Interviewer: The target is a cytochrome c domain-containing protein, with this sequence: MHLKKNNFKKFALITFCLLLSACSSEPTQEITSGKQVYEARCSACHGSNLEGRVGPALDANSPAALMPDSYWIQTITMGKGSMPAQRLSDKEVKLVIEYIKSEY

The starting minibinder has this sequence: SPERYMNPDQRRFYREALQMKREGGYEKMMPKFKRWMRNMERRDGRKARRFMREMMRDMREYMRMGMDEEEAFLLFMAQQ

This is the structural model for those sequences.
Amino acid sequence: MHLKKNNFKKFALITFCLLLSACSSEPTQEITSGKQVYEARCSACHGSNLEGRVGPALDANSPAALMPDSYWIQTITMGKGSMPAQRLSDKEVKLVIEYIKSEY
Amino acid sequence: SPERYMNPDQRRFYREALQMKREGGYEKMMPKFKRWMRNMERRDGRKARRFMREMMRDMREYMRMGMDEEEAFLLFMAQQ
Repeated sequence: MHLKKNNFKKFALITFCLLLSACSSEPTQEITSGKQVYEARCSACHGSNLEGRVGPALDANSPAALMPDSYWIQTITMGKGSMPAQRLSDKEVKLVIEYIKSEY
Repeated sequence: SPERYMNPDQRRFYREALQMKREGGYEKMMPKFKRWMRNMERRDGRKARRFMREMMRDMREYMRMGMDEEEAFLLFMAQQ
């Protein structure tokens, strides 16, 4: 029954391709927003509402709110004191800064 | 050079202050700083006065090292 075996391989390949397409079309990377970056990489230390925890507050009442983007970029990418450098892409760094400042 | 009187962390902050100055950071920050200080004074006047005293003290020291007023302000803020 050679046709059954060929049909099974084609069916398995189609099913496998559909699963790969579903995985490769992961809109969650399109939802990669500054808020998602902040919650994943920053909120543990700086608080879910920018209020500070082990790290200082980042809200509108903090000195950080006055600082230009170049300061934010250098602090995030190179670290500062006890804050370790964050391994973020340039896009992620920009997005998280925009998110934090949008909460002001 | 003011860096002769600085440890490595201070030198990094100083170079960040120079970067901010080149980007027009003083002109952009000063109006926001004045508003921010006014708001802090309303919330907690003792904290606001302490912040100003510490800032003025530190800026005088930085200016003695050879910085101009804008660099000294930006260096103080970069360390906050």

All the structures and binding effects we discuss are computed predictions, not measurements.

The first round edits the binder with Arg12Lys. Should this variant bind worse than the starting design?

Designer: No, it is predicted to bind about the same. Arg12, in the binder's first helix, hydrogen-bonds to the backbone of target Gly79, while the shorter lysine has no lasting contact. That suggests arginine's bond brings little net benefit. The starting design remains the template, meaning the best design so far, on which the next edit is made.

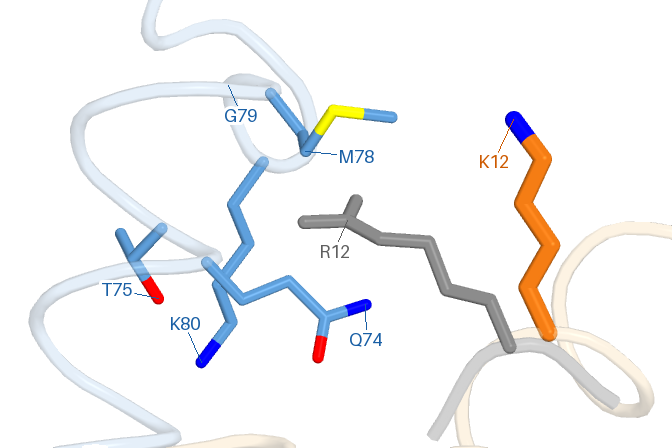
Arg12Lys, with the old side chain in gray, the new one in orange, and target residues including Gly79 and Lys80 in blue. Throughout, dashed lines are the polar contacts of just the one model drawn; the text follows the consensus of the predictions, so the two can differ.

Interviewer: Does Arg43Lys strengthen or weaken the complex?

Designer: It weakens the predicted complex, so the template stays. Arg43, in the second helix, rests against target Asn61 and hydrogen-bonds to it. With lysine, the binder has no reliable placement on the target. The charge is unchanged, so arginine's reach or its broad, flat guanidinium group may be what matters.

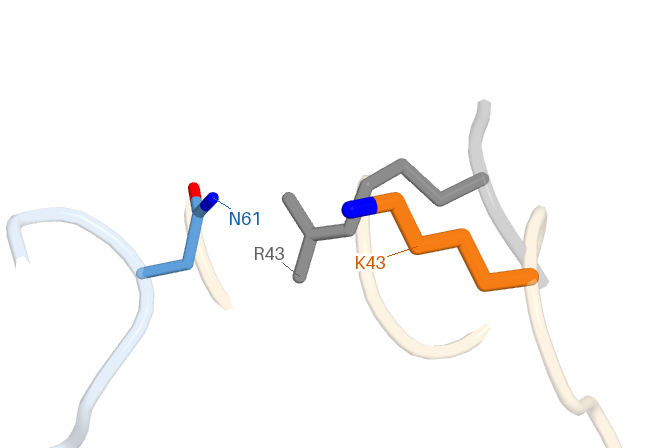
Arg43Lys beside target Asn61.

Interviewer: Does Glu16His reduce the binder's affinity?

Designer: No, predicted affinity stays about level. Glu16, in the first helix, lies against target Gln74. Histidine keeps that contact, leans on target Tyr71, and hydrogen-bonds to both Gln74 and the Tyr71 backbone. The new bonds may only repay the cost of taking polar groups out of water. The template keeps Glu16.

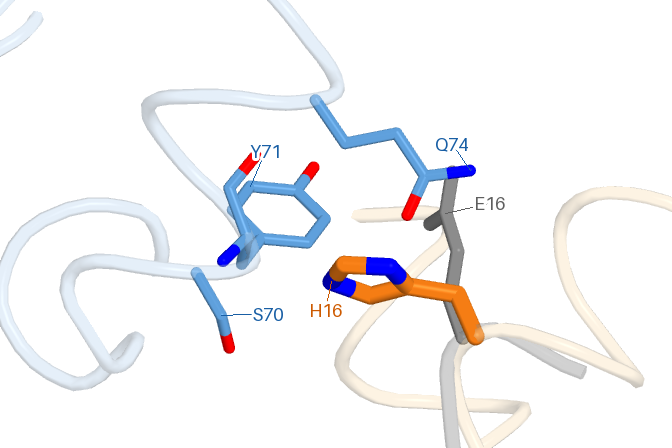
Glu16His with target Ser70, Tyr71 and Gln74.

Interviewer: Should Met29Tyr bind worse than the template?

Designer: Yes, far worse in the prediction, and it is dropped. Met29, in the second helix, sits against target Leu66 and Met67. Tyrosine leaves the binding arrangement uncertain. A flexible methionine can mould itself to this hydrophobic patch, where a rigid ring with a polar tip probably fits poorly.

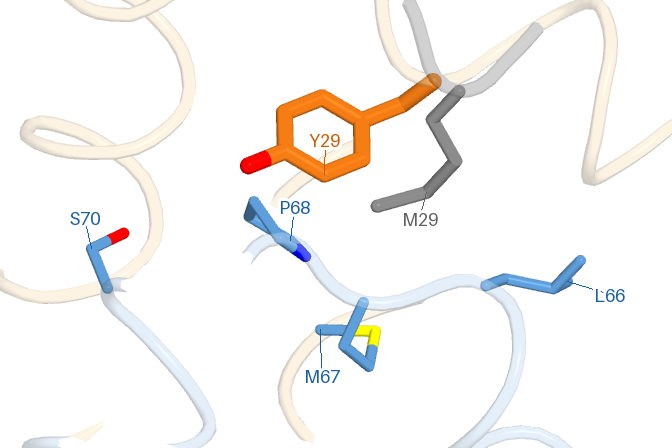
Met29Tyr, laid onto the earlier design's pose, with target Leu66, Met67 and Pro68.

Interviewer: Is the complex stronger or weaker with Arg12Gln?

Designer: Stronger, as modelled, and this becomes the template. Glutamine keeps the hydrogen bond to the backbone of target Gly79, and binder Met20 gains a contact with target Tyr71. Considering lysine too, I infer that positive charge is unnecessary here, and that a neutral amide may make the bond at less cost than arginine.

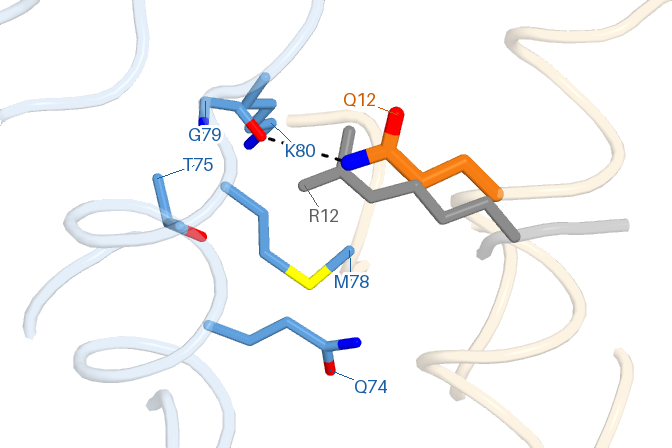
Arg12Gln with target Gln74, Met78 and Gly79.

Interviewer: Does Met20Ser lower affinity?

Designer: Yes, it lowers predicted affinity sharply. From the first helix, Met20 touches target Met67, Pro68 and Tyr71. With serine, no dependable bound structure emerges. A small polar side chain presumably cannot cover that largely nonpolar surface, and the template keeps methionine.

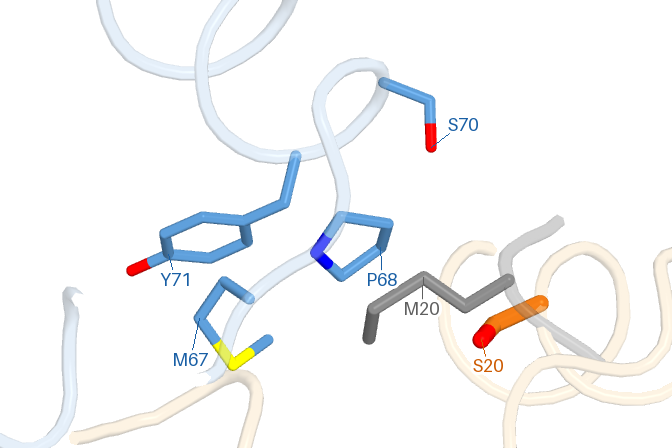
Met20Ser with target Met67, Pro68 and Tyr71.

Interviewer: Would you expect Glu23Ser to bind worse than the template?

Designer: Yes, it is predicted to bind worse, so Glu23 stays. This first-helix glutamate hydrogen-bonds to target Ser70. Serine makes no persistent contact, probably because it is too short, and binder Met20 also loses touch with target Tyr71.

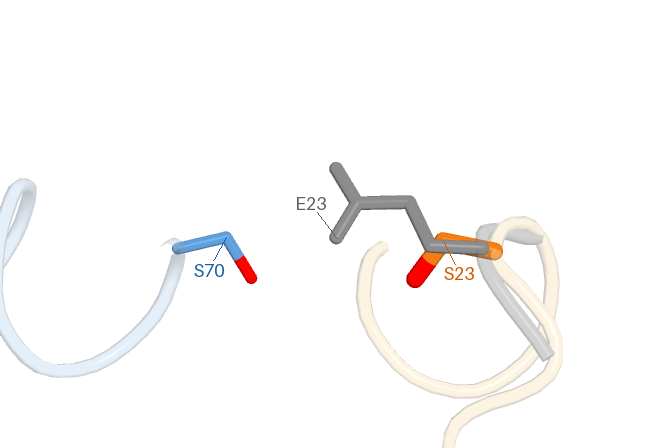
Glu23Ser beside target Ser70.

Interviewer: Does Gly25Glu strengthen or weaken the complex?

Designer: It strengthens the modelled complex and joins Gln12 in the template. Gly25, in the second helix, has no regular contact with the target, whereas glutamate rests on target Pro68. Elsewhere, binder Met77 gains contact with target Leu66, while binder Ala78 stops packing against target Tyr71. Glutamate may help both by supplying a contact surface and by favoring a helix more than glycine does.

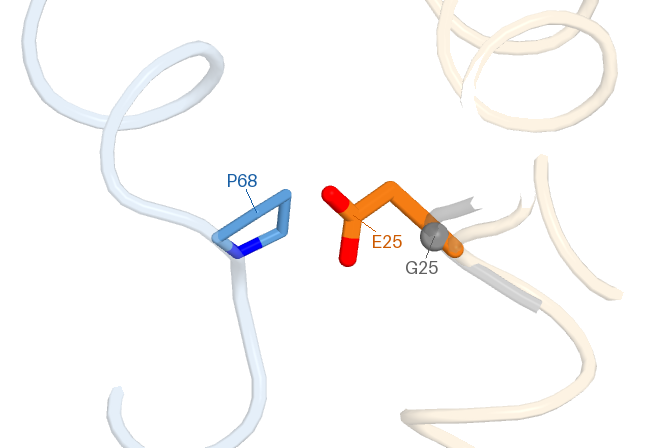
Gly25Glu beside target Pro68.

Interviewer: At the same position, does Glu25Met reduce affinity?

Designer: Yes, computed affinity falls a long way, and Glu25 is retained. Where glutamate lies against target Pro68, methionine leaves the binder without a convincing docked position. Methionine also suits helices and could pack against proline, so those properties alone seem insufficient. Glutamate's charge or polarity probably matters, though the contacts don't show how.

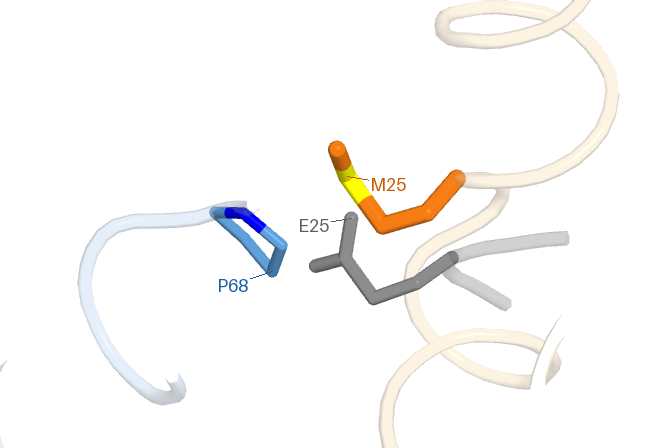
Glu25Met beside target Pro68.

Interviewer: This round applies Arg43Lys to the current template. Should it bind worse?

Designer: Yes, the prediction is again worse. In this template Arg43 only rests against target Asn61, while lysine forms a hydrogen bond to it. That bond apparently does not make up for arginine's packing, so arginine stays.

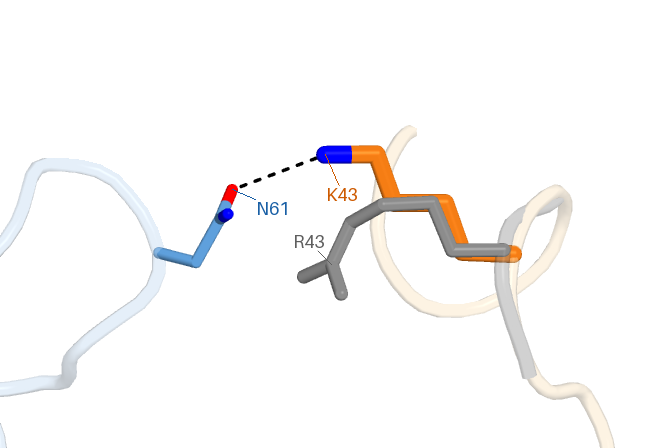
Arg43Lys with target Asn61.

Interviewer: Does Trp36Val make the complex stronger or weaker?

Designer: Weaker, by prediction, and it is set aside. Trp36, in the second helix, spans target Asn61, Ser62, Pro63 and Leu66, hydrogen-bonding to the backbone of the first two. Valine touches only the last three and makes neither bond. Binder Lys32 and Asn39 pick up target Leu66 and Asn61, respectively, but binder Gln12, Arg43 and Ala78 each lose an interaction. Removing the large ring seems to unsettle distant parts of the interface.

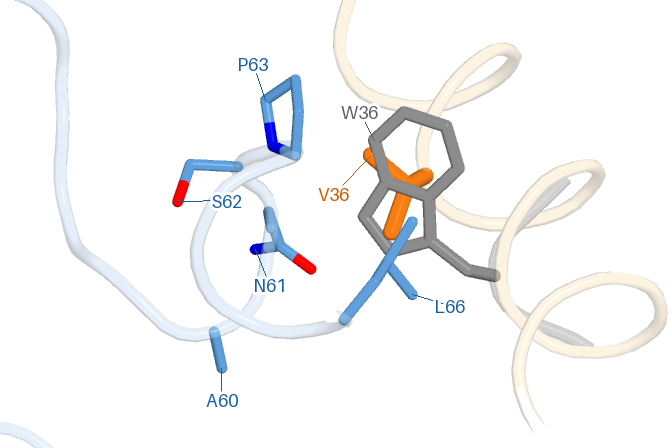
Trp36Val with target Asn61, Ser62, Pro63 and Leu66.

Interviewer: Does Arg43Leu cost the binder affinity?

Designer: Yes, a great deal of predicted affinity, so the template is unchanged. Leucine loses arginine's contact with target Asn61, the binder shifts, and its Gln12 no longer bonds to target Gly79. A short hydrophobic side chain appears ill-suited to reaching and pairing with that asparagine.

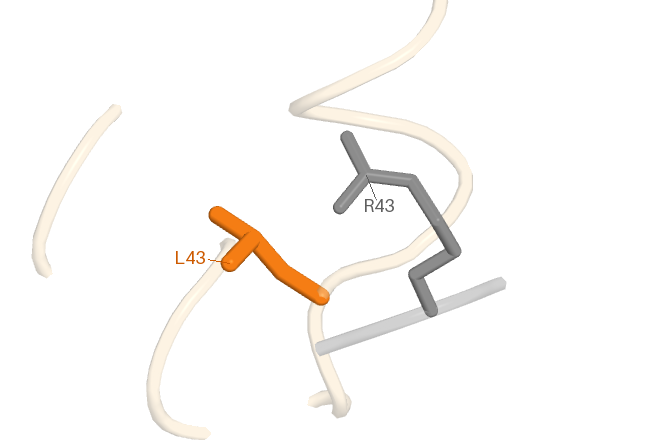
Arg43Leu, with the old binder laid onto the new pose and no target residue close enough to be drawn.

Interviewer: Should Met29Trp bind less well than the template?

Designer: Yes, it is expected to bind far less well. Met29 contacts target Met67 in this template, and the tryptophan variant cannot be placed with confidence. Both aromatic replacements fare badly, which suggests that the space suits a slender, flexible chain. Methionine stays.

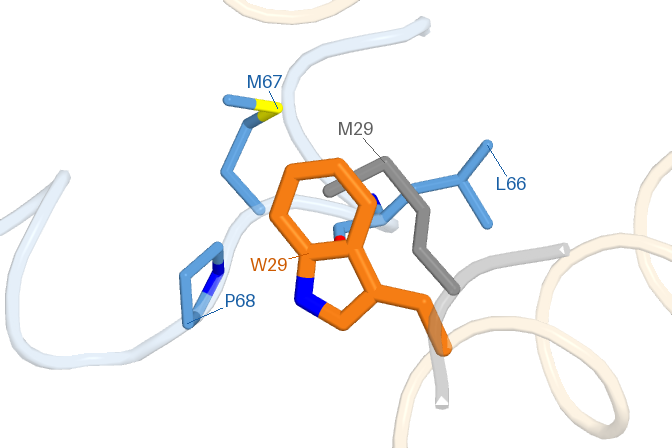
Met29Trp with target Leu66, Met67 and Pro68.

Interviewer: Does Phe13Gln strengthen or weaken the complex?

Designer: It strengthens the predicted complex and is carried into the template. Phe13, in the first helix, lies against target Lys80. Glutamine only grazes that lysine, while binder Met77 gains contact with target Pro63. A polar side chain may suit these surroundings better, but the local contacts don't explain the gain.

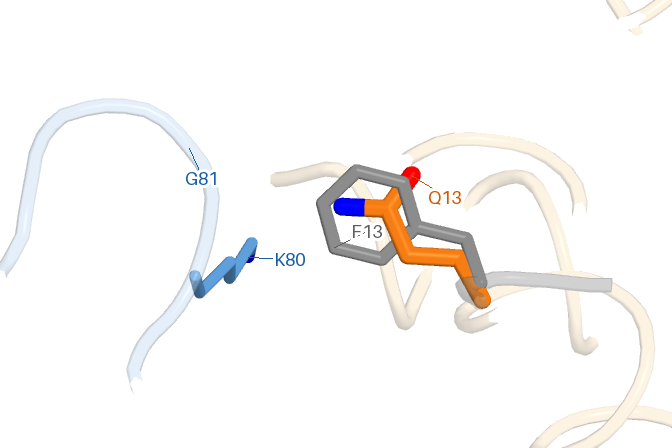
Phe13Gln with target Lys80 and Gly81.

Interviewer: Does Trp36Asn reduce affinity?

Designer: Yes, the predicted loss is large, and Trp36 remains. Tryptophan covers target Asn61, Ser62, Pro63 and Leu66 and bonds to the backbone there. With asparagine, the complex has no well-defined arrangement. An amide can donate hydrogen bonds too, so the missing ingredient is probably the ring's reach and broad surface.

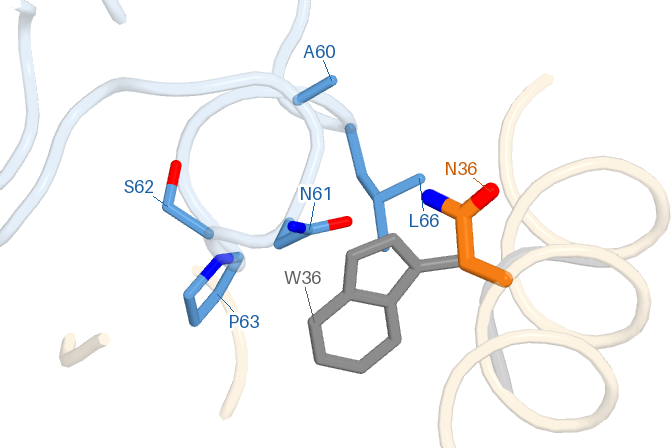
Trp36Asn, laid onto the earlier design's pose, with target Asn61, Ser62, Pro63 and Leu66.

Interviewer: Should Gln79Leu bind worse than the template?

Designer: No, it is predicted to bind better and becomes the template. At binder position 79, in the fourth helix, both side chains merely brush target Lys80. The new contacts come from binder Glu16, which hydrogen-bonds to target Ser70 and the Tyr71 backbone and also rests against Tyr71. Leucine might stabilize its helix or adjust how the binder sits, but that is an inference.

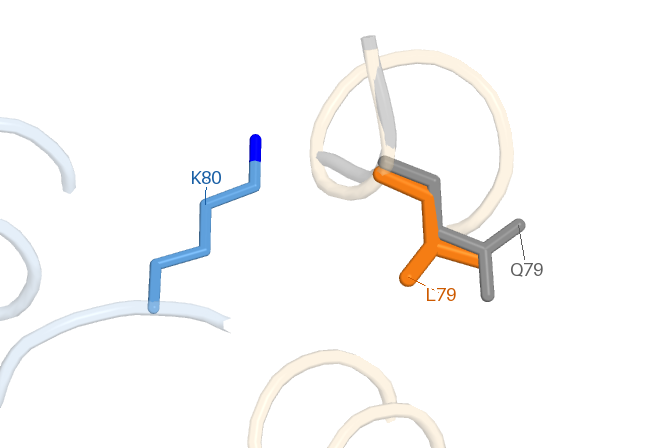
Gln79Leu beside target Lys80.

Interviewer: On this template, does Trp36Val strengthen or weaken the complex?

Designer: It weakens the modelled complex greatly and is dropped. Trp36 here bonds to the backbone of target Ala60, Asn61 and Ser62, while valine only touches Ser62 and Leu66. Binder Asp9 and Gln12 lose their bonds to target Gly81 and Gly79, and binder Glu16 stops packing against target Tyr71. New contacts from binder Gln12 and Asn39 apparently cannot compensate.

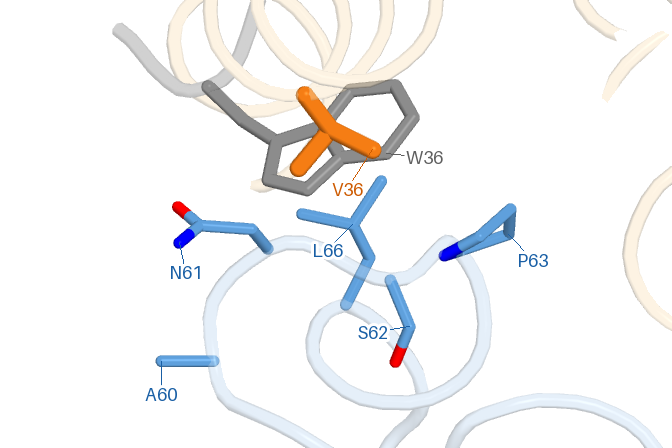
Trp36Val with target Ala60, Asn61, Ser62, Pro63 and Leu66.

Interviewer: Does Glu16Asn lower affinity?

Designer: No, it leaves predicted affinity about where it is, and the template keeps Glu16. Asparagine gives up the interactions with target Ser70 and Tyr71, but stays against target Gln74 and adds a hydrogen bond to it. As with histidine, different polar contacts seem roughly interchangeable here.

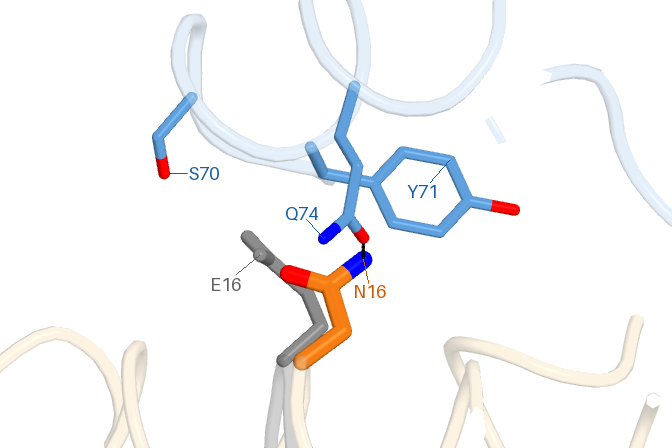
Glu16Asn with target Ser70, Tyr71 and Gln74.

Interviewer: Which design ranks best overall?

Designer: The template carrying Arg12Gln, Phe13Gln, Gly25Glu and Gln79Leu, which is predicted to bind far better than the starting design, with a confidently modelled interface.

Its sequence is: SPERYMNPDQRQQYREALQMKREGEYEKMMPKFKRWMRNMERRDGRKARRFMREMMRDMREYMRMGMDEEEAFLLFMALQ

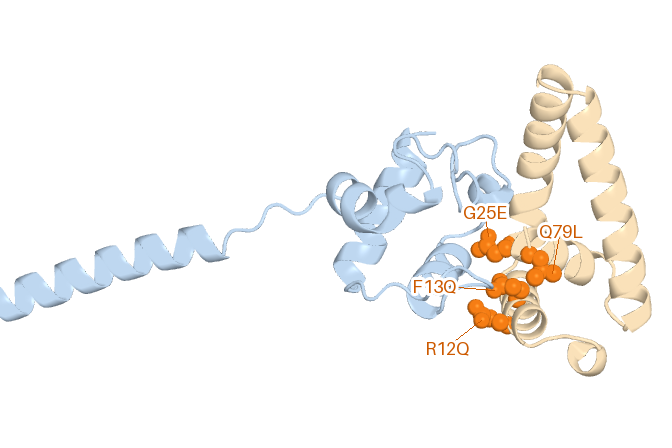
The final complex, with the target in pale blue, the binder in pale orange, and side chains that differ from the start as orange spheres.

Interviewer: What does this target want from a binder?

Designer: The predictions favor a well-fitted hydrophobic cover for target Pro63, Leu66, Met67 and Pro68. Binder Met20 and Met29 supply flexible nonpolar chains, while Trp36 combines broad packing with hydrogen bonds to the target backbone from Ala60 to Ser62. Binder Phe33, Met77 and Gln80 also touch this patch, and Ala78 bonds through its backbone to target Tyr71 and Lys80, though no round tests those four.

Around that center, they favor polar binder residues: Arg43 at target Asn61, Glu25 at target Pro68, Gln12 at target Gly79, and Gln13, which bonds to target Gln74 in the final model. Binder position 16 accepts glutamate, histidine or asparagine. Glutamate is preferred to serine at 23, and leucine to glutamine at 79, although neither makes a firm contact in the final model.

The edits to avoid, as predicted, are those that shrink binder Met20 or Trp36, put a bulky aromatic at 29, exchange Glu25 for methionine, or replace Arg43 with leucine or even the similarly charged lysine.